# Tuning a Helical Minibinder Against a DUF7344 Domain, One Design at a Time

Target, a DUF7344 domain-containing protein from Natrialbaceae: MTDDGDGRDGPDCSPSPDGDRQARIDELLAALADVRRRYVLYYLRNEHQASLTETARQVAAWDCDRSPSAVRDETLEGVEIELYHVHLPMLEEADVLEYDERSEQLVFRDPPSLVECCLDQCLDGDLEE

Starting minibinder, 85 residues: SRRERERLREELKEGARKYRDMGKAWLIGYLLMVAKEAGDVEAILFIYAQFVRLKAMSREVAIKYARKLIDDPNVEELIDEVLRQ

A model of the two together, with the target as the first chain:
Amino acid sequence: MTDDGDGRDGPDCSPSPDGDRQARIDELLAALADVRRRYVLYYLRNEHQASLTETARQVAAWDCDRSPSAVRDETLEGVEIELYHVHLPMLEEADVLEYDERSEQLVFRDPPSLVECCLDQCLDGDLEE
Amino acid sequence: SRRERERLREELKEGARKYRDMGKAWLIGYLLMVAKEAGDVEAILFIYAQFVRLKAMSREVAIKYARKLIDDPNVEELIDEVLRQ
Repeated sequence: MTDDGDGRDGPDCSPSPDGDRQARIDELLAALADVRRRYVLYYLRNEHQASLTETARQVAAWDCDRSPSAVRDETLEGVEIELYHVHLPMLEEADVLEYDERSEQLVFRDPPSLVECCLDQCLDGDLEE
Repeated sequence: SRRERERLREELKEGARKYRDMGKAWLIGYLLMVAKEAGDVEAILFIYAQFVRLKAMSREVAIKYARKLIDDPNVEELIDEVLRQ
């Protein structure tokens, strides 16, 4: 039983569309508050669709500042495990990508302009050096 | 130390139950990363059981990934034992 405490008779005080919009903004910013999640989005923005393993390889490459072909199998596996268990669930909840378990494919969802702008602003800092 | 490792294990299991009850699979994912770094097989198995109970992954997917983290031919049976609790 919930007790709202004031028993108002006036206009409905239910959550407003503004509250939903603010919660959505928080969700999108939380999804972007990790460099590896941003790496996933940079890659998929360019590729549109890629396997989990292909995505993990590029993310690992950027994280280690190496070419994708130089990424060791052990490093690749560790990044893939982290993406699957942590980052993909957050990115799917934010509706900025989809993961198809059967095909193991990630598909980019055209994100809101907030996400696009943030990725553009972070890109040079993330991938330069 | 053994005491620190046992305290960590208990914290990981308690956290996984809490985040399962909240429906927050990605928070359980962070706990898995800690369990993996610690090499704590019991915590890893317990965490995968919570992912399955939450419906965040199928039993088959949980076994697939647990085999990558645990070098034990009996991983499938071990996960099933935890799931039976």

Every structure and every binding outcome described here is computed, not measured; whether any of these designs really binds is unknown.

The target offers a mostly helical surface. Its Ile81, Tyr84, His85, Val86 and Met90 give greasy and aromatic footholds, while its Glu77, Glu82, Glu101 and Glu104 make the surroundings strongly acidic. The starting binder meets it with three helices. On helix 2, Trp26 packs against the target's Met90, Tyr30 against Val86, Leu32 against His85, and Met33 against Glu82 and His85. On helix 3, Tyr48 and Phe51 both cover His85. On helix 4, Val61 touches Tyr84 and Glu101, Tyr65 fills in around Ile81, Tyr84 and His85, and Lys64 and Lys68 form salt bridges with Glu104 and Glu77.

Each design below mutates the best one so far, called the running best.

## Leu32Ser, Tyr48Phe and Val61Leu

According to the structural model, Leu32Ser, Tyr48Phe and Val61Leu together sharply decrease binding to the target. The running best is unchanged. Leu32 and Tyr48 both pack on the target's His85, and Tyr48 also hydrogen-bonds to it; Val61 sits by Tyr84 and Glu101. The model finds no reliable placement for the replacements. One likely cost is serine, which is small and polar where leucine offered greasy surface.

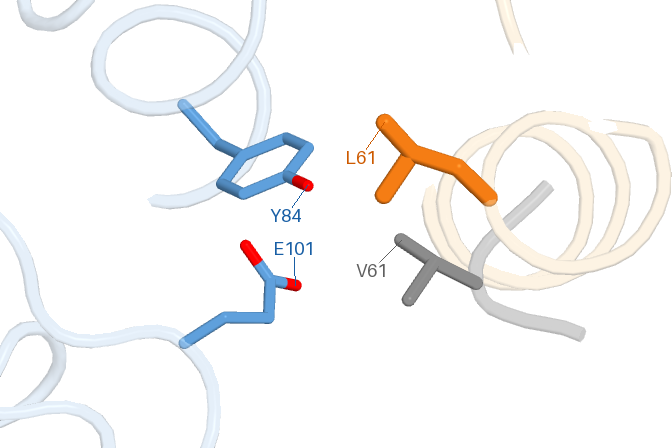
Val61Leu near the target's Tyr84 and Glu101, laid onto the earlier pose, with the old side chain gray, the new one orange and target residues blue. Only one of the repeated predictions is pictured each time, with dashes for its possible hydrogen bonds; the discussion ignores those that don't recur across predictions.

## Trp26Tyr and Met33Glu

If you make Trp26Tyr and Met33Glu in this binder, predicted binding to the target goes down, and by a lot. Neither mutation is kept. Trp26 packs on the target's Met90, and Met33 rests against Glu82 and His85. With both changed, the interface can't be modelled with confidence. Glutamate at 33 probably hurts, since it brings negative charge close to the target's own Glu82.

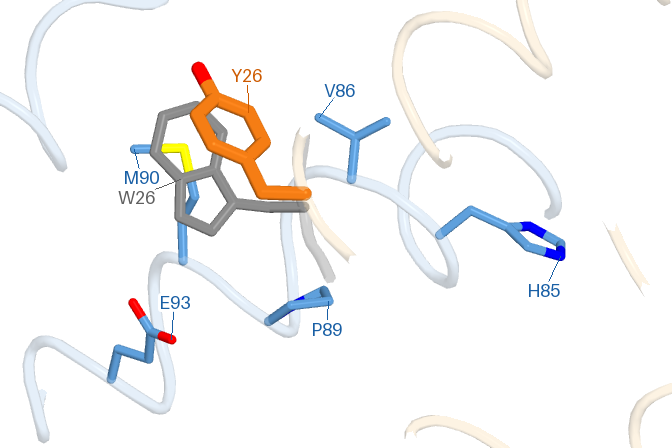
Trp26Tyr laid onto the earlier pose, with the target's His85, Val86, Pro89, Met90 and Glu93.

## Tyr30Phe and Phe51His

Set against the running best, the design with Tyr30Phe and Phe51His is predicted to be worse, so it is dropped. Phe30 still packs on the target's Val86, as Tyr30 did. His51, however, makes only slight contact with the target's His85, which Phe51 had covered. Binder Met57 picks up Tyr84 without rescuing the prediction. A plausible reason is that histidine is smaller and more polar than phenylalanine, though the pair was tested together.

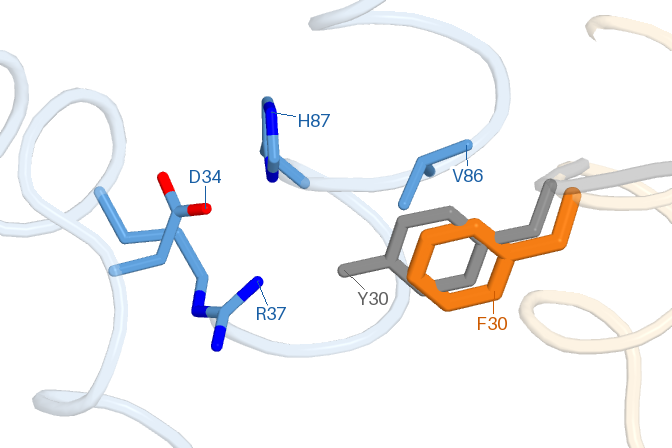
Tyr30Phe, shown with the target's Asp34, Arg37, Val86 and His87.

## Tyr30Glu

Tyr30Glu, on its own, is probably a better binder by the model's reckoning, and it becomes the new running best. The residue sits on helix 2 and packs on the target's Val86 both before and after the change. With no other mutation present, the predicted gain belongs to this position, but the listed contacts don't explain it: an acidic side chain simply holds the same neighbor that an aromatic one did.

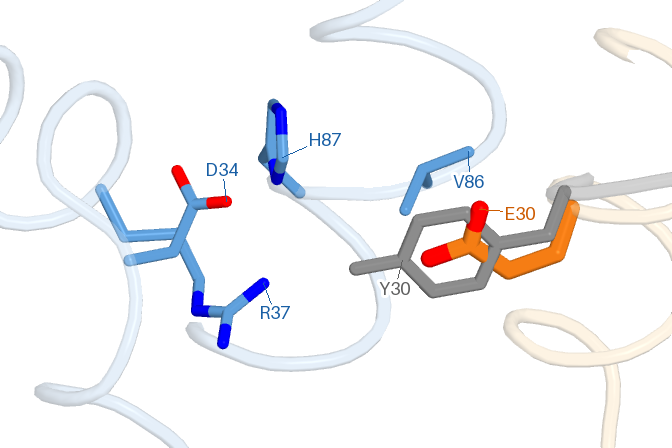
Tyr30Glu, shown with the target's Asp34, Arg37, Val86 and His87.

## Leu32Ile, Lys64Arg and Lys68Arg

Per the model, binding after Leu32Ile, Lys64Arg and Lys68Arg moves steeply downward relative to the running best, which stays in place. Yet most contacts survive. Ile32 still packs on the target's His85, Arg64 bridges Glu101 as well as Glu104, and Arg68 bridges Glu77 and Glu80. Arg68 does give up packing on Glu77 and Ile81, and Met33 loses His85. Those losses seem too modest to account for so large a predicted drop.

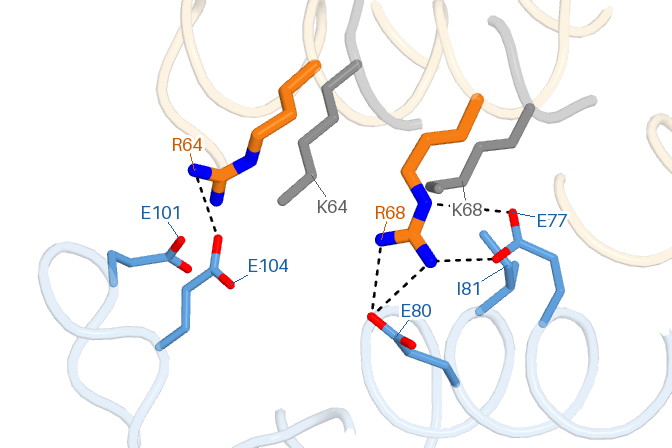
Lys68Arg and Lys64Arg among the target's Glu77, Glu80, Ile81, Glu101 and Glu104.

## Tyr65Glu

According to the structural model, Tyr65Glu alone greatly decreases binding to the target, and the mutation is discarded. Tyr65, on helix 4, packs against the target's Ile81, Tyr84 and His85. Once it is glutamate, the model no longer commits to a pose. The likely reason is the swap of a broad aromatic ring for a charged side chain where the neighbors are largely greasy or aromatic.

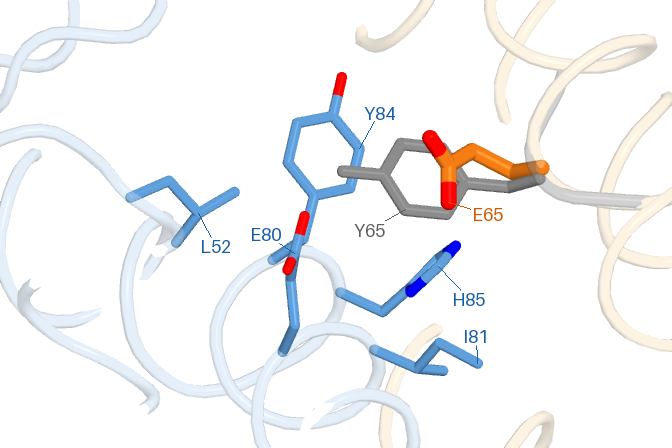
Tyr65Glu laid onto the earlier pose, with the target's Leu52, Glu80, Ile81, Tyr84 and His85.

## Glu30Phe, Met33Tyr and Val61His

If you make Glu30Phe, Met33Tyr and Val61His in this binder, predicted binding to the target goes far down, and the running best holds. Glu30 was packing on the target's Val86, Met33 on Glu82 and His85, and Val61 on Tyr84 and Glu101. None of the new side chains gets a dependable placement. All three positions changed at once, so the blame can't be divided, though the bulkier rings at 33 and 61 may fit poorly.

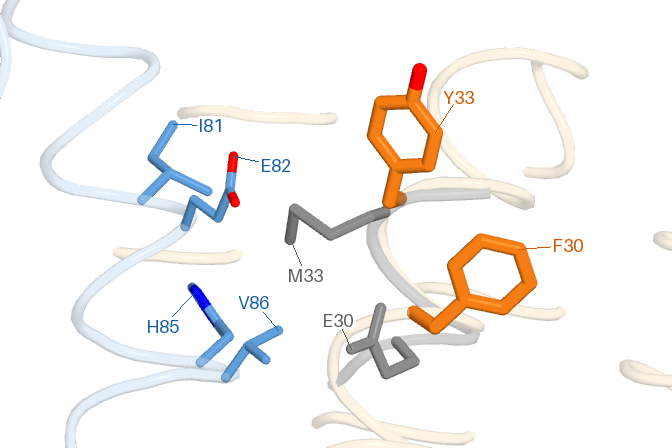
Met33Tyr and Glu30Phe laid onto the earlier pose, with the target's Ile81, Glu82, His85 and Val86.

## Leu32Pro

Compared with the running best, the Leu32Pro design is predicted to be much worse, and it goes no further. This is a single change at the helix 2 residue that packs on the target's His85, so the predicted loss can be pinned to it. The modelled interface becomes unreliable. Proline tends to disrupt helices, which probably matters here as much as the missing leucine side chain.

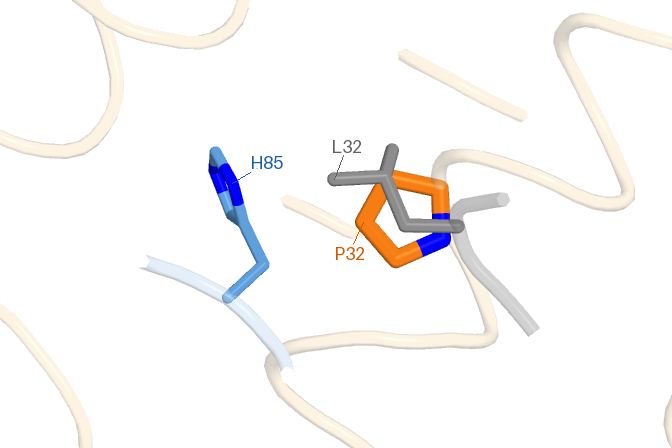
Leu32Pro laid onto the earlier pose, beside the target's His85.

## Leu32Lys, Tyr48Gly and Lys68Phe

Leu32Lys with Tyr48Gly and Lys68Phe is probably a much worse binder, the model suggests, and the running best remains. Leu32 and Tyr48 both cover the target's His85, while Lys68 packs on Glu77 and Ile81 and forms a salt bridge with Glu77. No trustworthy arrangement emerges for the trio. Glycine has no side chain to replace tyrosine's ring, a likely part of the loss.

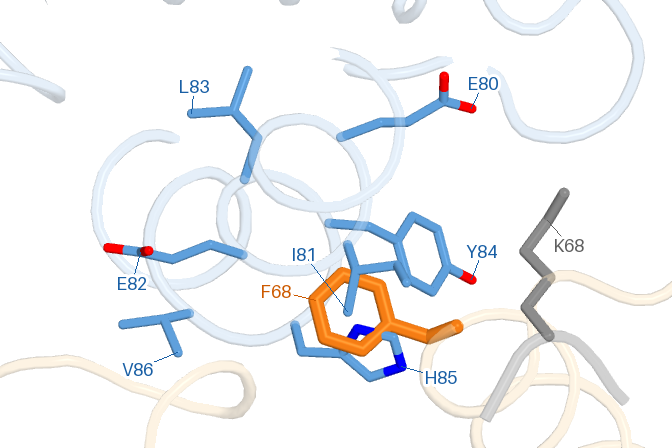
Lys68Phe laid onto the earlier pose, with target residues Glu80 through Val86.

## Met33Glu, Met57Leu and Val61Tyr

Per the model, binding after Met33Glu, Met57Leu and Val61Tyr moves far downward relative to the running best, and none of the three is carried forward. Met33 packs on the target's Glu82 and His85, Val61 on Tyr84 and Glu101, and the loop residue Met57 only grazes Tyr84 and His85. The new interface is left unresolved. Acid at 33 again faces the acidic Glu82, a probable source of repulsion.

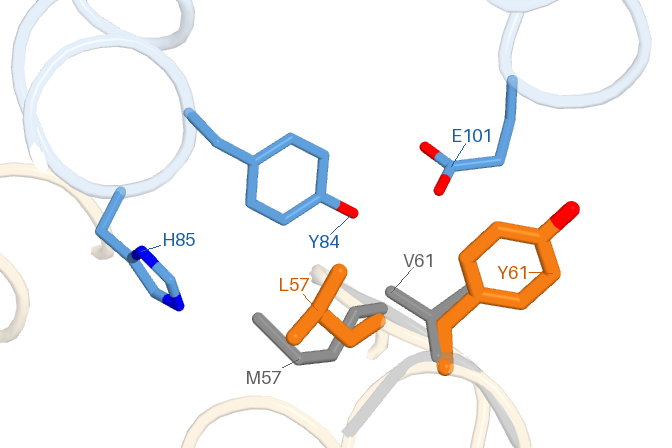
Val61Tyr and Met57Leu laid onto the earlier pose, with the target's Tyr84, His85 and Glu101.

## Gly29Ala and Lys64Arg

According to the structural model, Gly29Ala and Lys64Arg together strongly decrease binding to the target, so both are left out. Gly29 lies lightly against the target's His85 and Val86, and Lys64 forms the salt bridge with Glu104. Neither replacement is placed with confidence. Arginine keeps the positive charge, so the added size at position 29 may be the problem, but the pair doesn't settle it.

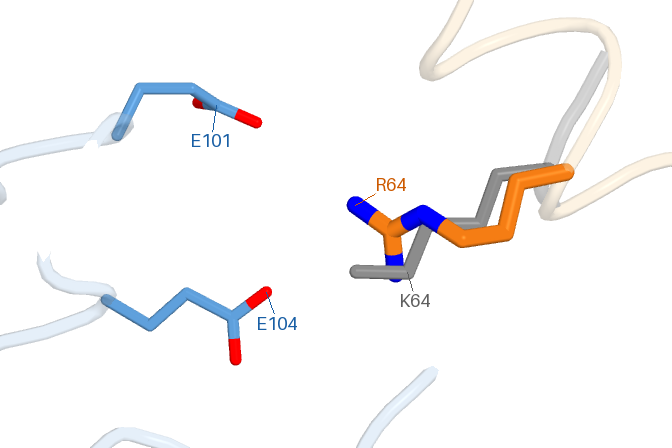
Lys64Arg laid onto the earlier pose, with the target's Glu101 and Glu104.

## Leu27Lys, Arg53Lys and Lys68Leu

If you make Leu27Lys, Arg53Lys and Lys68Leu in this binder, predicted binding to the target goes up, and all three enter the running best. Positions 27 and 53 have no steady target contact before or after. Leu68 gives up the salt bridge with the target's Glu77 but still packs on it, while Trp26 gains packing on Val86 and a hydrogen bond to Glu93. That richer tryptophan contact may help; which mutation deserves credit is unresolved.

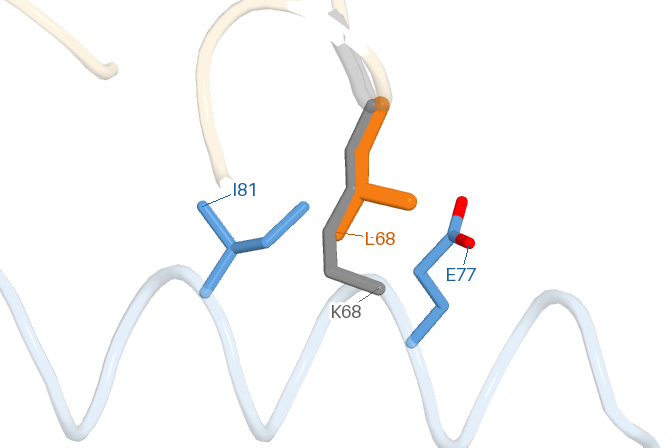
Lys68Leu beside the target's Glu77 and Ile81.

## Gly29Gln and Leu68Lys

Measured against the running best, the design with Gly29Gln and Leu68Lys is predicted to be much worse, and it is set aside. Gly29 grazes the target's His85 and Val86; Leu68 packs on Glu77. Changing both leaves the model without a credible pose. Glutamine is far larger than glycine, so crowding is a reasonable suspicion, although restoring lysine at 68 could also contribute.

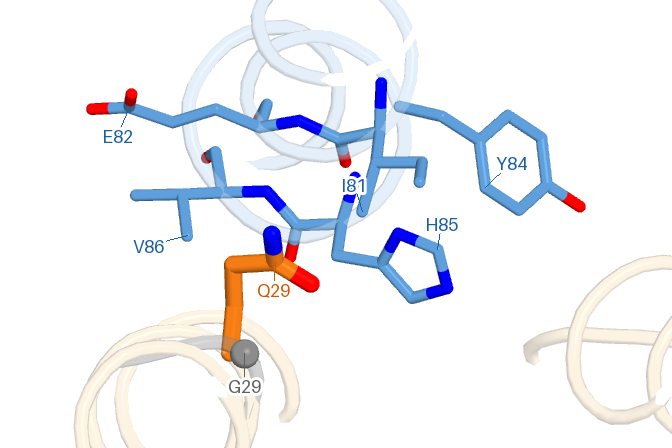
Gly29Gln laid onto the earlier pose, with the target's Ile81, Glu82, Tyr84, His85 and Val86.

## Met57Pro and Tyr65Trp

Met57Pro with Tyr65Trp is probably a better binder, according to the prediction, and the pair joins the running best. Trp65 keeps the target's Ile81, Tyr84 and His85 and adds Leu52 and Glu80. Phe51 gains Tyr84 and Pro89, and Lys36 gains Ile81. In exchange, Pro57 and Val61 loosen from Tyr84, Met33 leaves His85, and Tyr48 loses its hydrogen bond there. Tryptophan's larger aromatic surface likely helps, but the two mutations aren't separated.

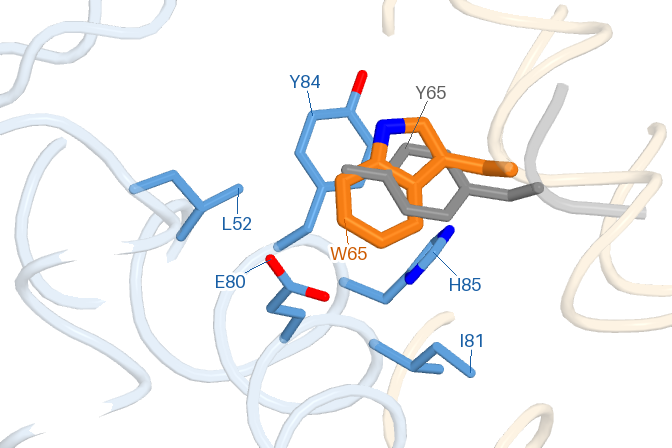
Tyr65Trp among the target's Leu52, Glu80, Ile81, Tyr84 and His85.

## Leu32Gln, Met33Tyr and Trp65Asn

Per the model, binding after Leu32Gln, Met33Tyr and Trp65Asn moves sharply downward relative to the running best, which is retained. Leu32 packs on the target's His85, Met33 on Ile81 and Glu82, and Trp65 on five residues from Leu52 to His85. The altered interface has no firm solution. Asparagine is small and polar, so it probably can't replace tryptophan's broad aromatic contact.

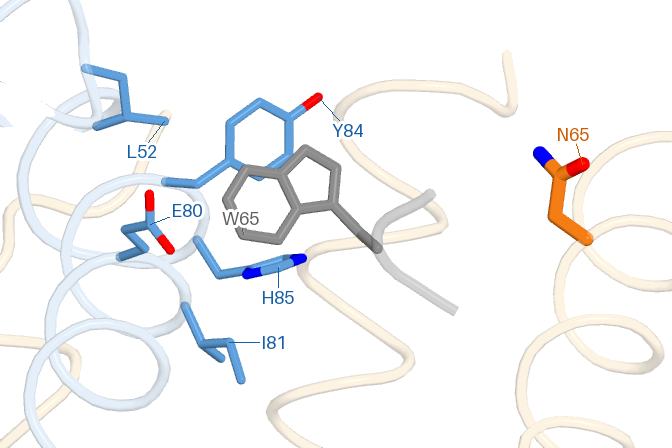
Trp65Asn laid onto the earlier pose, with the target's Leu52, Glu80, Ile81, Tyr84 and His85.

## Leu32Met

According to the structural model, Leu32Met leaves binding to the target about unaffected, and leucine is kept. Met32 packs on the target's His85 just as Leu32 does. Elsewhere, Leu69 gains contact with Ile81 while Lys36 loses it. Methionine is also greasy and similar in size, which probably explains why this lone substitution is tolerated.

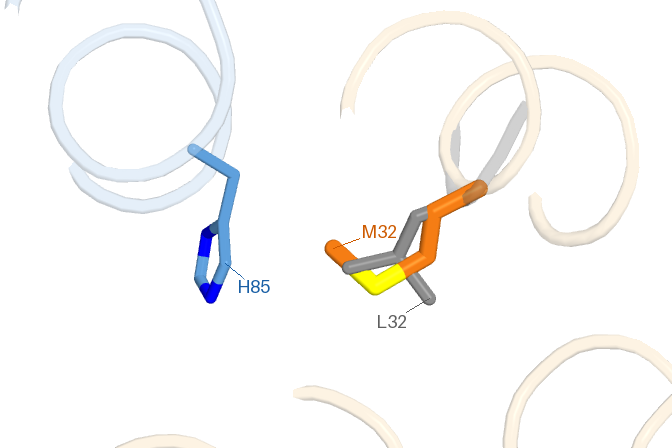
Leu32Met beside the target's His85.

## Leu32Ala and Leu69Trp

If you make Leu32Ala and Leu69Trp in this binder, predicted binding to the target goes down heavily, and the running best stands. Ala32 hardly reaches the target's His85, while Trp69 packs on Ile81 and His85. The whole pose shifts: Trp26 trades Val86 and Met90 for Pro89 and Glu92, and Lys24 loses its salt bridge with Glu93. Alanine's small size and tryptophan's bulk could both contribute.

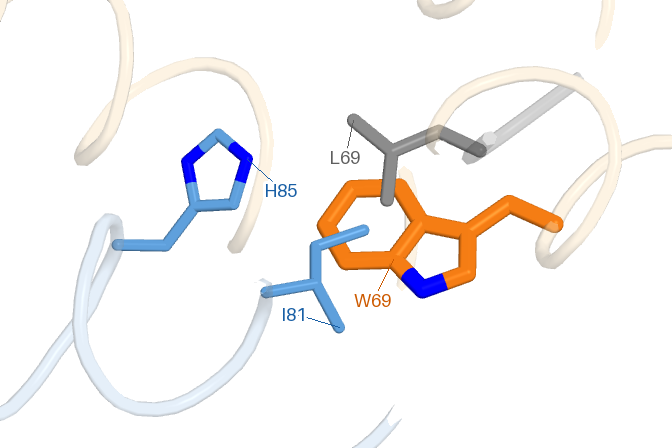
Leu69Trp beside the target's Ile81 and His85.

## Ala25Leu and Met33His

Relative to the running best, the design with Ala25Leu and Met33His is predicted to be worse, and it isn't adopted. Leu25 packs on the target's Pro89, and Lys55 gains a salt bridge with Glu101. But His33 loses steady contact with Ile81 and Glu82, Tyr48 lets go of His85, and Phe51 lets go of Pro89. Histidine's greater polarity may suit this spot less well than methionine.

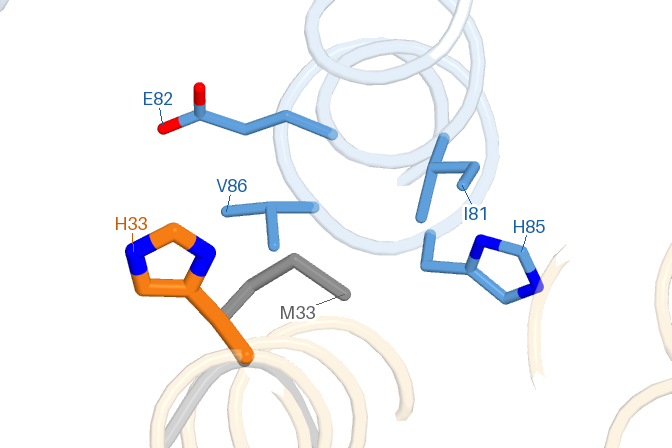
Met33His near the target's Ile81, Glu82, His85 and Val86.

## The Best Design

The overall best is the design that added Met57Pro and Tyr65Trp to Tyr30Glu, Leu27Lys, Arg53Lys and Lys68Leu. It is predicted to bind far better than the start, through a confidently modelled interface: SRRERERLREELKEGARKYRDMGKAWKIGELLMVAKEAGDVEAILFIYAQFVKLKAPSREVAIKWARLLIDDPNVEELIDEVLRQ

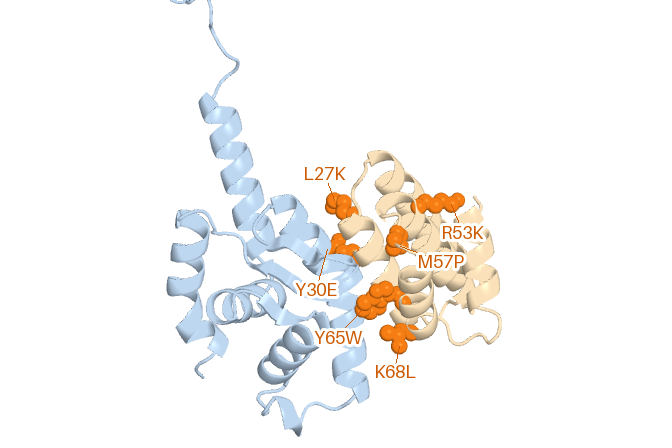
The whole complex, target pale blue and binder pale orange, with side chains that differ from the start as orange spheres.

## What This Target Wants From a Binder

The predictions favor a greasy, aromatic core centered on the target's His85. Position 32 needs a mid-sized, unbranched-at-the-root greasy side chain: leucine and methionine score alike, proline fails alone, and serine, lysine, glutamine, alanine and isoleucine all appear in losing combinations. Position 65 wants a large aromatic. Glutamate fails there alone, while tryptophan arrives in a winning pair. Phe51 and Tyr48 support the same patch, and their replacements fared badly, always in company.

Around that core, keep Trp26 for Val86, Met90 and Glu93, and keep methionine at 33, where glutamate, tyrosine and histidine all came with losses. Leave Gly29 small and Val61 modest in size, with the caution that neither was tested alone. Glutamate at 30 is favored on its own evidence, even though its contacts don't say why.

Lysines suit the acidic rim: in the best model, Lys24, Lys55 and Lys64 pair with the target's Glu93, Glu92 and Glu104. Charge isn't the whole answer, however. Arginine at 64 never appeared in a winning design, and leucine at 68 came in with a predicted gain despite losing a salt bridge. Above all, avoid small or polar substitutes in the core and added acid near Glu82.